Scientist: A tryptophan sits on one strand of our target, a PKD domain-containing protein from Micrococcaceae, and a 63-residue minibinder lies against it.

The target sequence is: MGRAFQESPIQPATIGSQPGPHTLRGQDTNFYADAHQQDFDVILLGQKVHITATPVAYTWNYGDGTVIGPTVSSGAPLPEDRIGEQTKTSHAYGATGKYAITVTTHFNGSYSVNGGPTLPIADQGHFTSAPLGLTVWRAITLNYADDCNTNPNGVGC

The starting binder is: MILEVPIYQPDGTVRTITLSIDGDNVLLLSVTPDDDDDDDDFPEPAEIIVRLSDGSVKRIIFR

Here is the predicted structure of the unmutated complex.
Amino acid sequence: MGRAFQESPIQPATIGSQPGPHTLRGQDTNFYADAHQQDFDVILLGQKVHITATPVAYTWNYGDGTVIGPTVSSGAPLPEDRIGEQTKTSHAYGATGKYAITVTTHFNGSYSVNGGPTLPIADQGHFTSAPLGLTVWRAITLNYADDCNTNPNGVGC
Amino acid sequence: MILEVPIYQPDGTVRTITLSIDGDNVLLLSVTPDDDDDDDDFPEPAEIIVRLSDGSVKRIIFR
């Protein structure tokens, strides 16, 4: 049963970021995974086996050498007015560049044979997402000497 | 404050950068529309000039 679970057509989580696919150096970028319980049927030794896979933990690889987990938090999207807040799954990059982020979802499994009682699968399944691409930029702010109250025809007025 | 900046691209399309600006603190909220092609370039020009509510003017450069 354990090998059937490890080789199952379990869909890995998909991940998102806020903001994305661009963020700023030093900005807390929120990452979240969309993983759900999955159910599927297989035939093993002539028997109908129903397998249930339940996500229970997540390991985040932020692509810059930072790996966090296993943790129970899959994250969640933020409303626009909260983007930039630190979350349990957020990460701030220290350098500009392009990064590839993955999450490995840890599944507990159970099975039943021919509609019989549900039994646990001893070992977890671990399934890694496709990489999420993210480009990190540096924002540089410069102030003009005159403001629009002093010079209404100035730059940016 | 939250600022939406339309950037007109050389190909005639428009990409909008949404920023949150609080003094010298800048956060990127989004770049829209999300154009998922092979090239992940930041919208051009990579520089904006913004007037804040107090009348001050800032230039923000992305690199």

Colleague: None of these binders has been made or tested, so every structure and binding effect is a prediction. That tryptophan is the target's Trp137. The binder's sixth strand pairs with the target stretch that follows it, while its third strand lies by the target's His22 and Leu24. Each step makes substitutions in the template, the best binder so far.

Scientist: Is binding lost with D40H and F42T together?

Colleague: Yes, it's predicted to decline. Both sit in a binder loop. Asp40 grazes the target's His22, while His40 has no steady contact. Phe42 rests against the target's His22 and Trp137, but the smaller Thr42 reaches only Trp137, which the binder's Pro43 now touches too. Either substitution could be responsible.

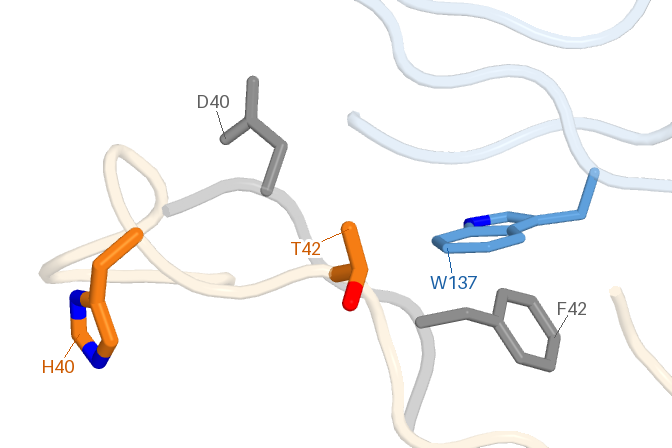
D40H and F42T near Trp137, the old binder overlaid on the new pose, with old side chains gray, new ones orange and target residues blue. Throughout, dashed lines are the polar contacts of just the one model drawn; the discussion ignores those that don't recur across predictions.

Scientist: Is F42L alone a stronger or weaker binder than the template?

Colleague: Weaker, by prediction. Leu42 keeps the target's Trp137 but loses His22. Leucine is still hydrophobic, so the broad, flat ring of phenylalanine may be what suits these aromatic neighbors.

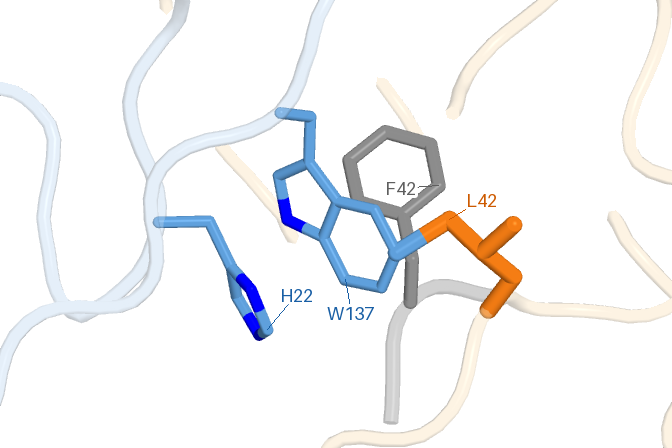
F42L beside the target's His22 and Trp137.

Scientist: Assess whether F42Y with R59G damages binding.

Colleague: It does; modelled binding suffers. Tyr42 keeps both of phenylalanine's partners. On the sixth strand, Gly59 retains the backbone hydrogen bond to the target's Leu142 but loses arginine's packing against Leu142 and Tyr144. The binder's Glu47 and Ile49 pick up Tyr144, and Ile61 picks up Leu142, apparently without compensating. Losing the arginine is a plausible cause, though tyrosine isn't cleared.

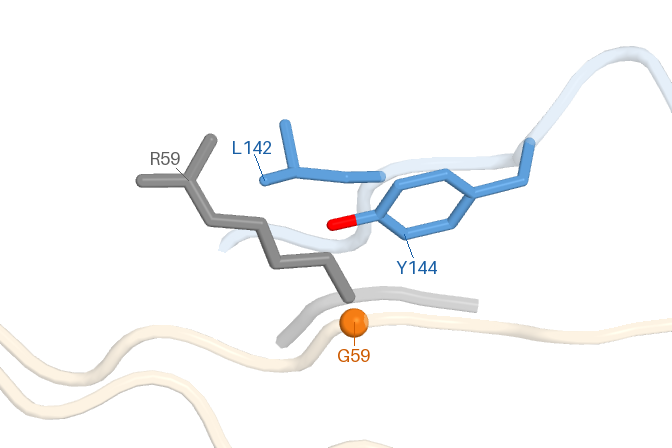
R59G with the target's Leu142 and Tyr144.

Scientist: Is binding lost with P33K?

Colleague: No, a large gain is predicted, and this becomes the template. Neither proline nor lysine at this third-strand position touches the target steadily, so contacts don't explain it. Lysine might free the backbone or offset the run of aspartates just after it, but that's conjecture.

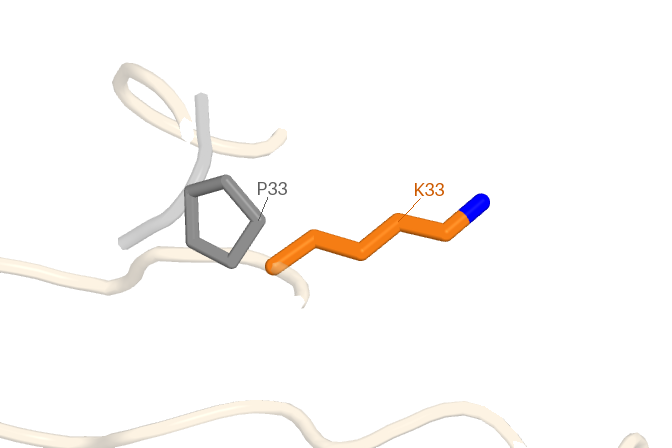
P33K, with no target residue close enough to draw.

Scientist: Is G55M stronger or weaker than this new template?

Colleague: Much weaker, as computed. Gly55, on the sixth strand, makes a backbone hydrogen bond with the target's Cys148; Met55 has no steady contact, and the pose shifts. The binder's Val57 loses the target's Tyr144, and its Asp40 loses a bond to His22. New contacts form with the target's Trp137, Ala139 and Gly84. The original fit may need glycine's small size or backbone freedom.

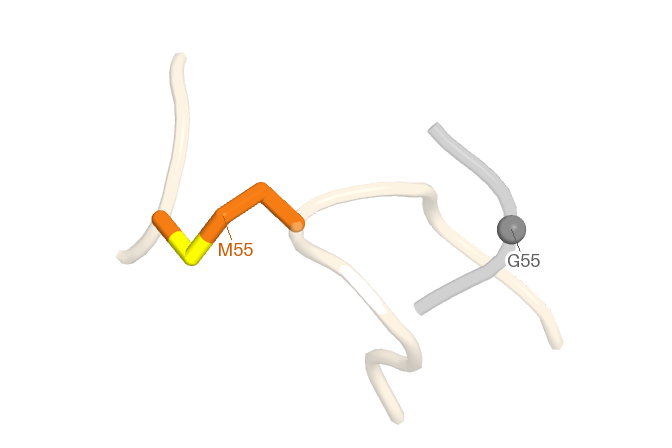
G55M, with the old binder overlaid on the new pose and no target residue close enough to draw.

Scientist: Assess whether L27M with D54H harms binding.

Colleague: It does; predicted binding drops. On the third strand, Met27 keeps leucine's contact with the target's Gln27 and adds Gly84. In a loop, Asp54 brushes the target's Asp147 and Asn149, whereas His54 has no steady partner. The added contact doesn't bring a net benefit, and the two effects can't be separated.

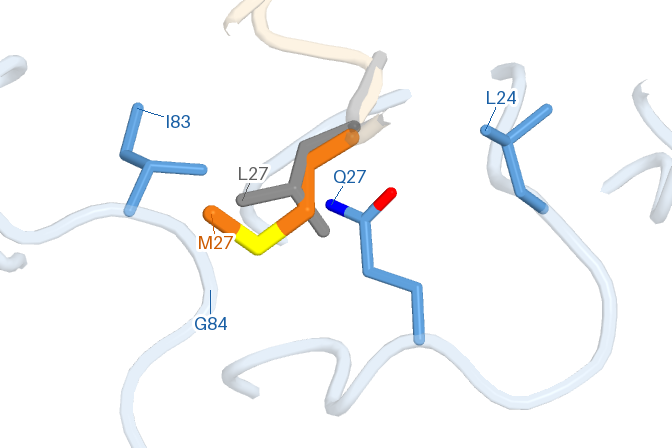
L27M among the target's Leu24, Gln27, Ile83 and Gly84.

Scientist: Do L29E and K58Q together cost binding?

Colleague: Yes, a decline is expected. Leu29, on the third strand, lies against the target's Ile83; Glu29 gives that up and puts a negative charge near the target's Glu80. On the sixth strand, Gln58 keeps lysine's packing on the target's Thr141 and hydrogen bond to Asn143, and nearby binder residues gain Ala145, Val155 and Gly156. Charge repulsion is the likelier culprit, though it isn't isolated.

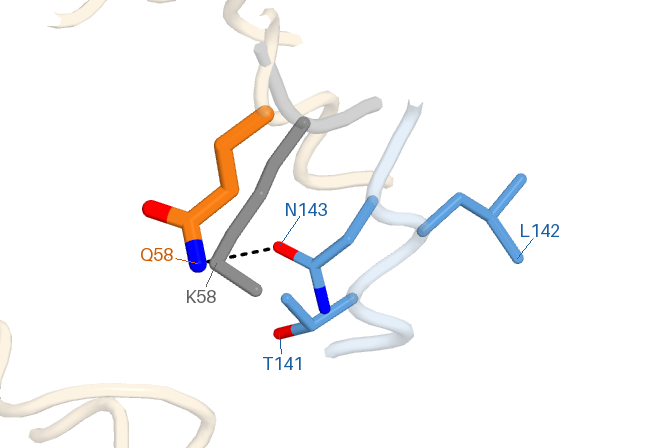
K58Q with the target's Thr141, Leu142 and Asn143.

Scientist: Is the variant with G55A and R63F stronger or weaker?

Colleague: Weaker, the prediction says. Ala55 loses the backbone bond to the target's Cys148 and only grazes Asp147. At the end of the sixth strand, Phe63 keeps arginine's backbone bond to the target's Arg138 and contact with Ile140, and adds packing against Arg138. The binder's Ile61 also settles against Ile140. Methionine at 55 breaks the same Cys148 bond, so I suspect the alanine, without proof.

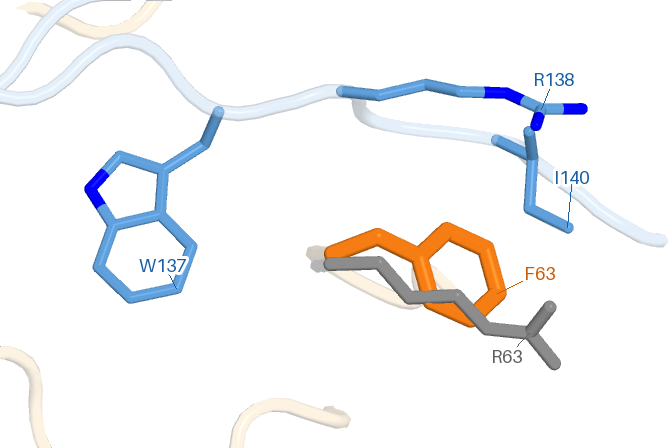
R63F beside the target's Trp137, Arg138 and Ile140.

Scientist: Assess whether R63Q damages binding.

Colleague: It doesn't; computed binding is stable, and the template stays as it is. Gln63 keeps the backbone bond to the target's Arg138 and the Ile140 contact, adding a side-chain hydrogen bond to Arg138. Positive charge seems dispensable here, perhaps because the backbone does much of the work.

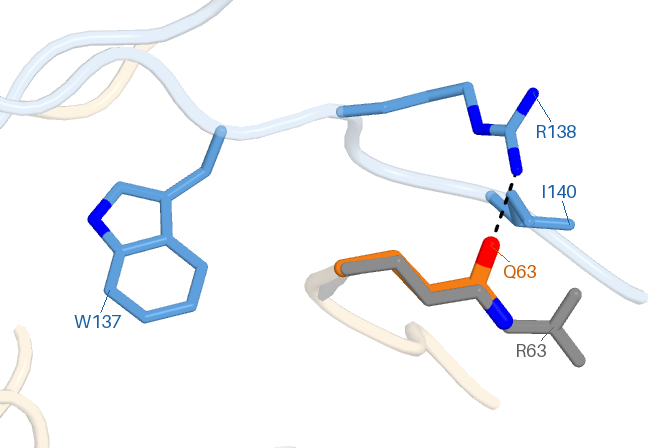
R63Q beside the target's Trp137, Arg138 and Ile140.

Scientist: Is binding lost with L29V and D39E?

Colleague: Yes, predicted binding falls steeply. In the template, Leu29 touches the target's Ile83, and the loop residue Asp39 makes a backbone hydrogen bond to the target's His22. The variant has no reliable pose, so its contacts can't be read. Both substitutions look conservative, yet valine is shorter and glutamate longer, and either could matter.

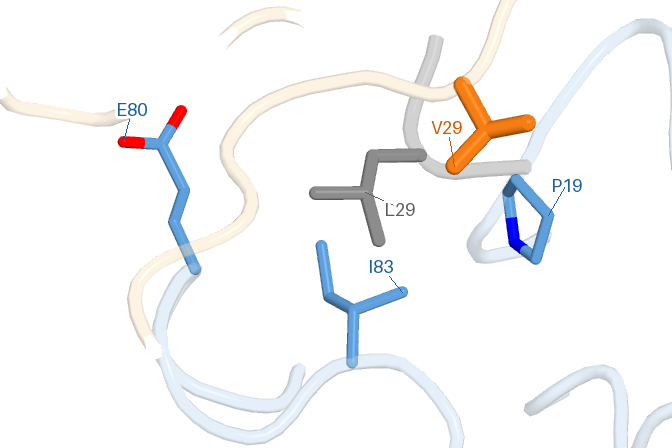
L29V with the target's Pro19, Glu80 and Ile83.

Scientist: With Lys33 now in place, is F42L stronger or weaker than the template?

Colleague: Far weaker in the model. Leu42 again holds the target's Trp137 and lets go of His22. The preference for phenylalanine appears in both backgrounds.

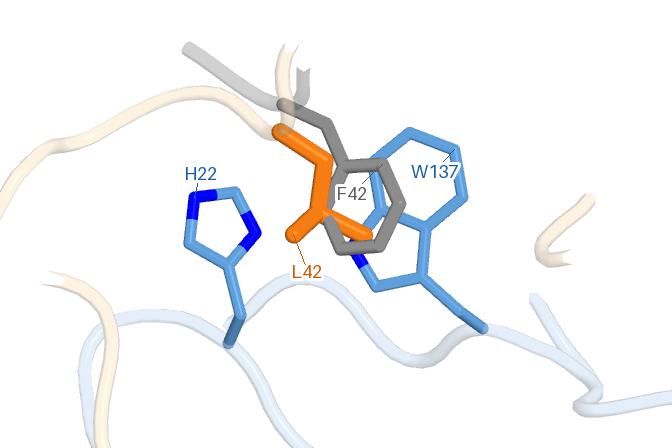
F42L with the target's His22 and Trp137.

Scientist: Assess whether L27I combined with F42L hurts binding.

Colleague: It does; predicted binding suffers badly. Ile27 touches the target's Gln27 just as leucine does, and this time Leu42 reaches both His22 and Trp137. The contacts therefore don't explain the drop. Simply touching His22 may be no replacement for an aromatic ring's fit, although isoleucine could also contribute.

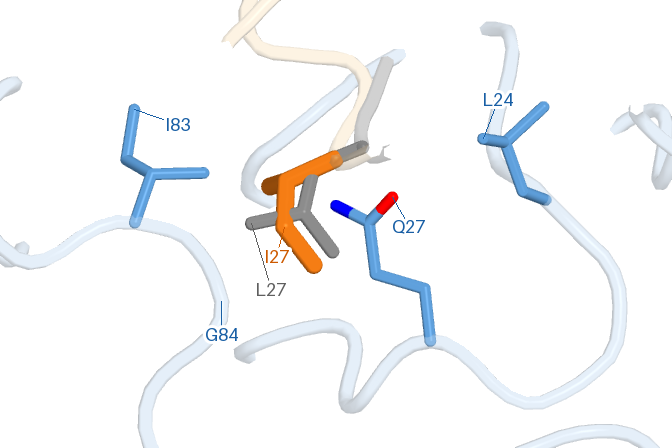
L27I among the target's Leu24, Gln27, Ile83 and Gly84.

Scientist: Is binding lost with D39Q?

Colleague: Yes, it's expected to decline. Asp39's backbone bond to the target's His22 disappears, and Gln39 finds no steady contact. Glutamine has the same backbone atoms, so the side chain probably acts by changing how the loop sits.

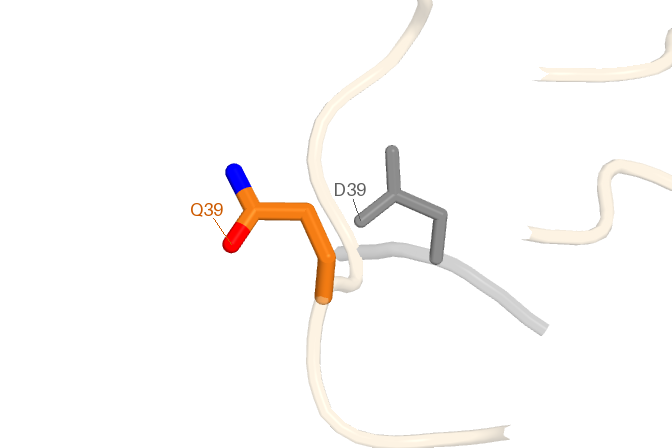
D39Q, with no target residue close enough to draw.

Scientist: Does L28W with D54L make a stronger or weaker binder?

Colleague: A much weaker one is predicted. Leu28, on the third strand, nestles among the target's Pro19, His22, Thr23 and Leu24 and makes a backbone bond to Gln27. Asp54 only skims the target's Asp147 and Asn149. The variant can't be placed with confidence. Tryptophan may be too bulky for leucine's niche, but Leu54 could share the blame.

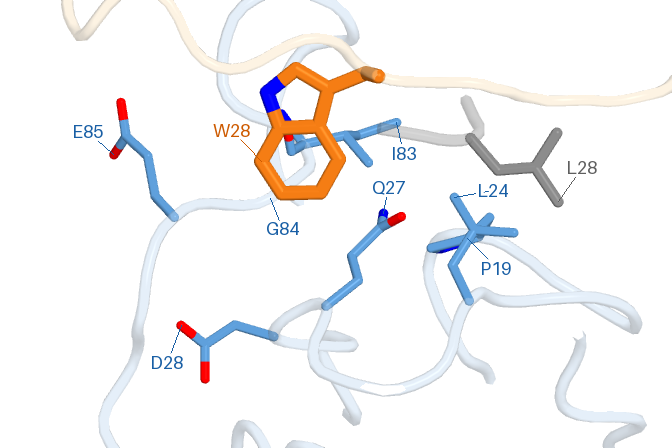
L28W overlaid on the earlier design's pose, near the target's Pro19, Leu24, Gln27 and Ile83.

Scientist: Assess whether I49G damages binding.

Colleague: It does; modelled binding weakens. Ile49, on the fifth strand, meets the target's Val155, and glycine has no side chain to do that. It removes a hydrophobic contact and may also loosen the strand.

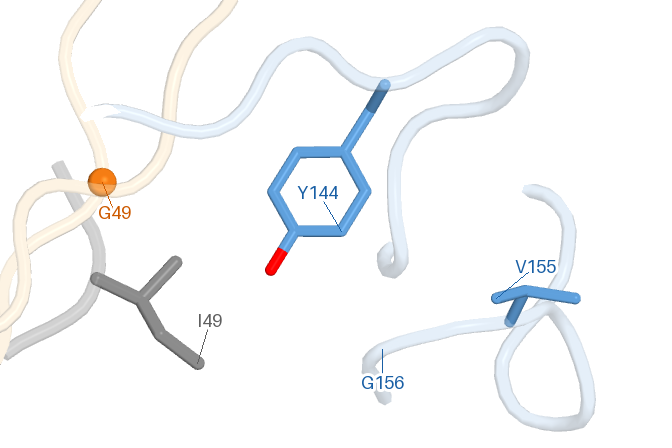
I49G with the target's Tyr144, Val155 and Gly156.

Scientist: Is binding lost with Q9D and I21V?

Colleague: Yes, the predicted loss is large. These lie on the binder's first and second strands, and neither position has steady target contact before or after. The interface offers no explanation; an effect on the binder's own fold or charge is possible.

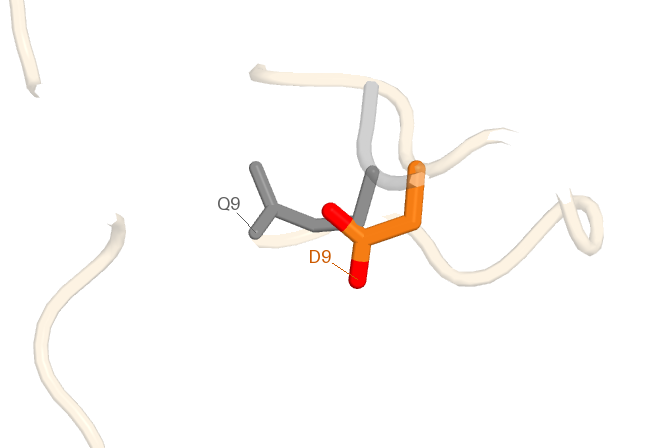
Q9D, with no target residue close enough to draw.

Scientist: Is L28R stronger or weaker than the template?

Colleague: Far weaker, by prediction, with no trustworthy pose. This step changes only the leucine lodged against the target's His22, Thr23 and Leu24. Together with the tryptophan variant, it suggests that the niche suits a medium-sized hydrophobic side chain better than a larger or charged one.

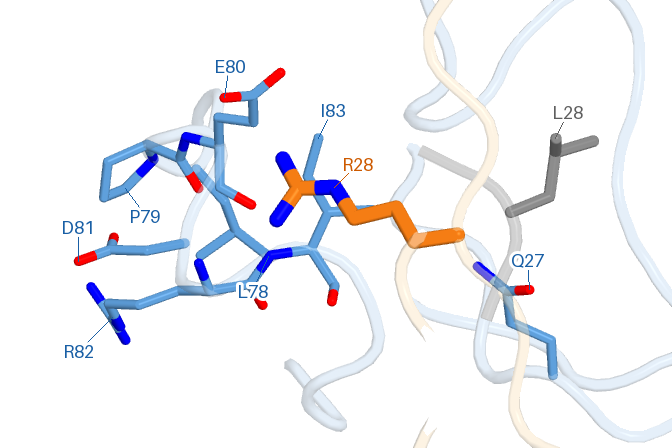
L28R overlaid on the earlier design's pose, near the target's Gln27 and Leu78 through Ile83.

Scientist: Assess whether K58N harms binding.

Colleague: It does; computed binding suffers greatly. Asn58 still touches the target's Thr141 and hydrogen-bonds to Asn143, now packing against it too. The binder's Val57 trades packing on the target's Tyr144 for Val155, and its Ile49 gains Gly156. That rearrangement may matter, as may lysine's length or charge, which glutamine also doesn't match. Keeping the hydrogen bond isn't enough.

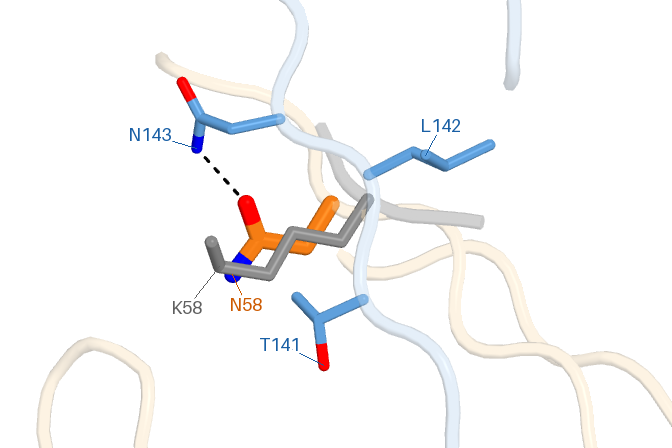
K58N with the target's Thr141, Leu142 and Asn143.

Scientist: Is binding lost with D38P and D39S?

Colleague: No, it's predicted to improve, and the pair joins the template. Asp38, on the fourth strand, rests against the target's Gly20, while Pro38 only brushes Gly20 and Pro21. Ser39 keeps the backbone bond to the target's His22. The gain isn't evident from these contacts. Proline may stiffen the segment, or shedding negative charge may help, though removing charge with D39Q doesn't. Neither substitution can take the credit alone.

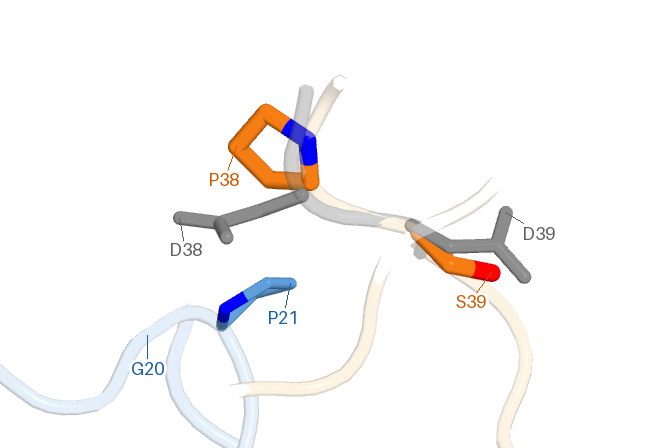
D38P and D39S beside the target's Gly20 and Pro21.

Scientist: Which design is best overall?

Colleague: The one carrying P33K, D38P and D39S. It has a confidently modelled interface and is predicted to bind far better than the start.

Its sequence is: MILEVPIYQPDGTVRTITLSIDGDNVLLLSVTKDDDDPSDDFPEPAEIIVRLSDGSVKRIIFR

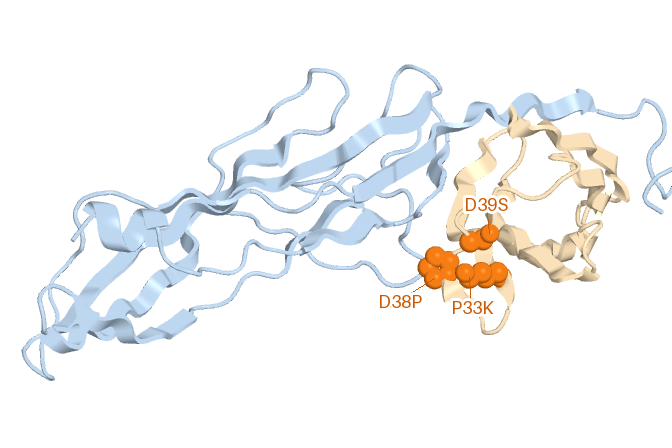
The whole final complex, with the target pale blue, the binder pale orange and side chains that differ from the start as orange spheres.

Scientist: So what does this target want from a binder?

Colleague: The predictions favor a strand that pairs backbone to backbone with the target's Arg138, Ile140, Leu142, Tyr144 and Cys148. Along that binder strand they favor glycine at 55, lysine at 58 and, less certainly, arginine at 59, while 63 accepts arginine or glutamine.

Around it, they favor well-fitted hydrophobic side chains: the binder's Leu28 by the target's His22 and Leu24, Phe42 against His22 and Trp137, Ile49 against Val155, and probably Leu29 against Ile83. They also favor lysine over proline at binder position 33, and Pro38 with Ser39, in a segment that keeps its backbone bond to His22.

They argue against large or charged residues at 28, nonaromatic ones at 42, any side chain at 55, and probably negative charge near the target's Glu80. Extra contacts alone don't signal better predicted binding, and positions away from the interface can matter greatly.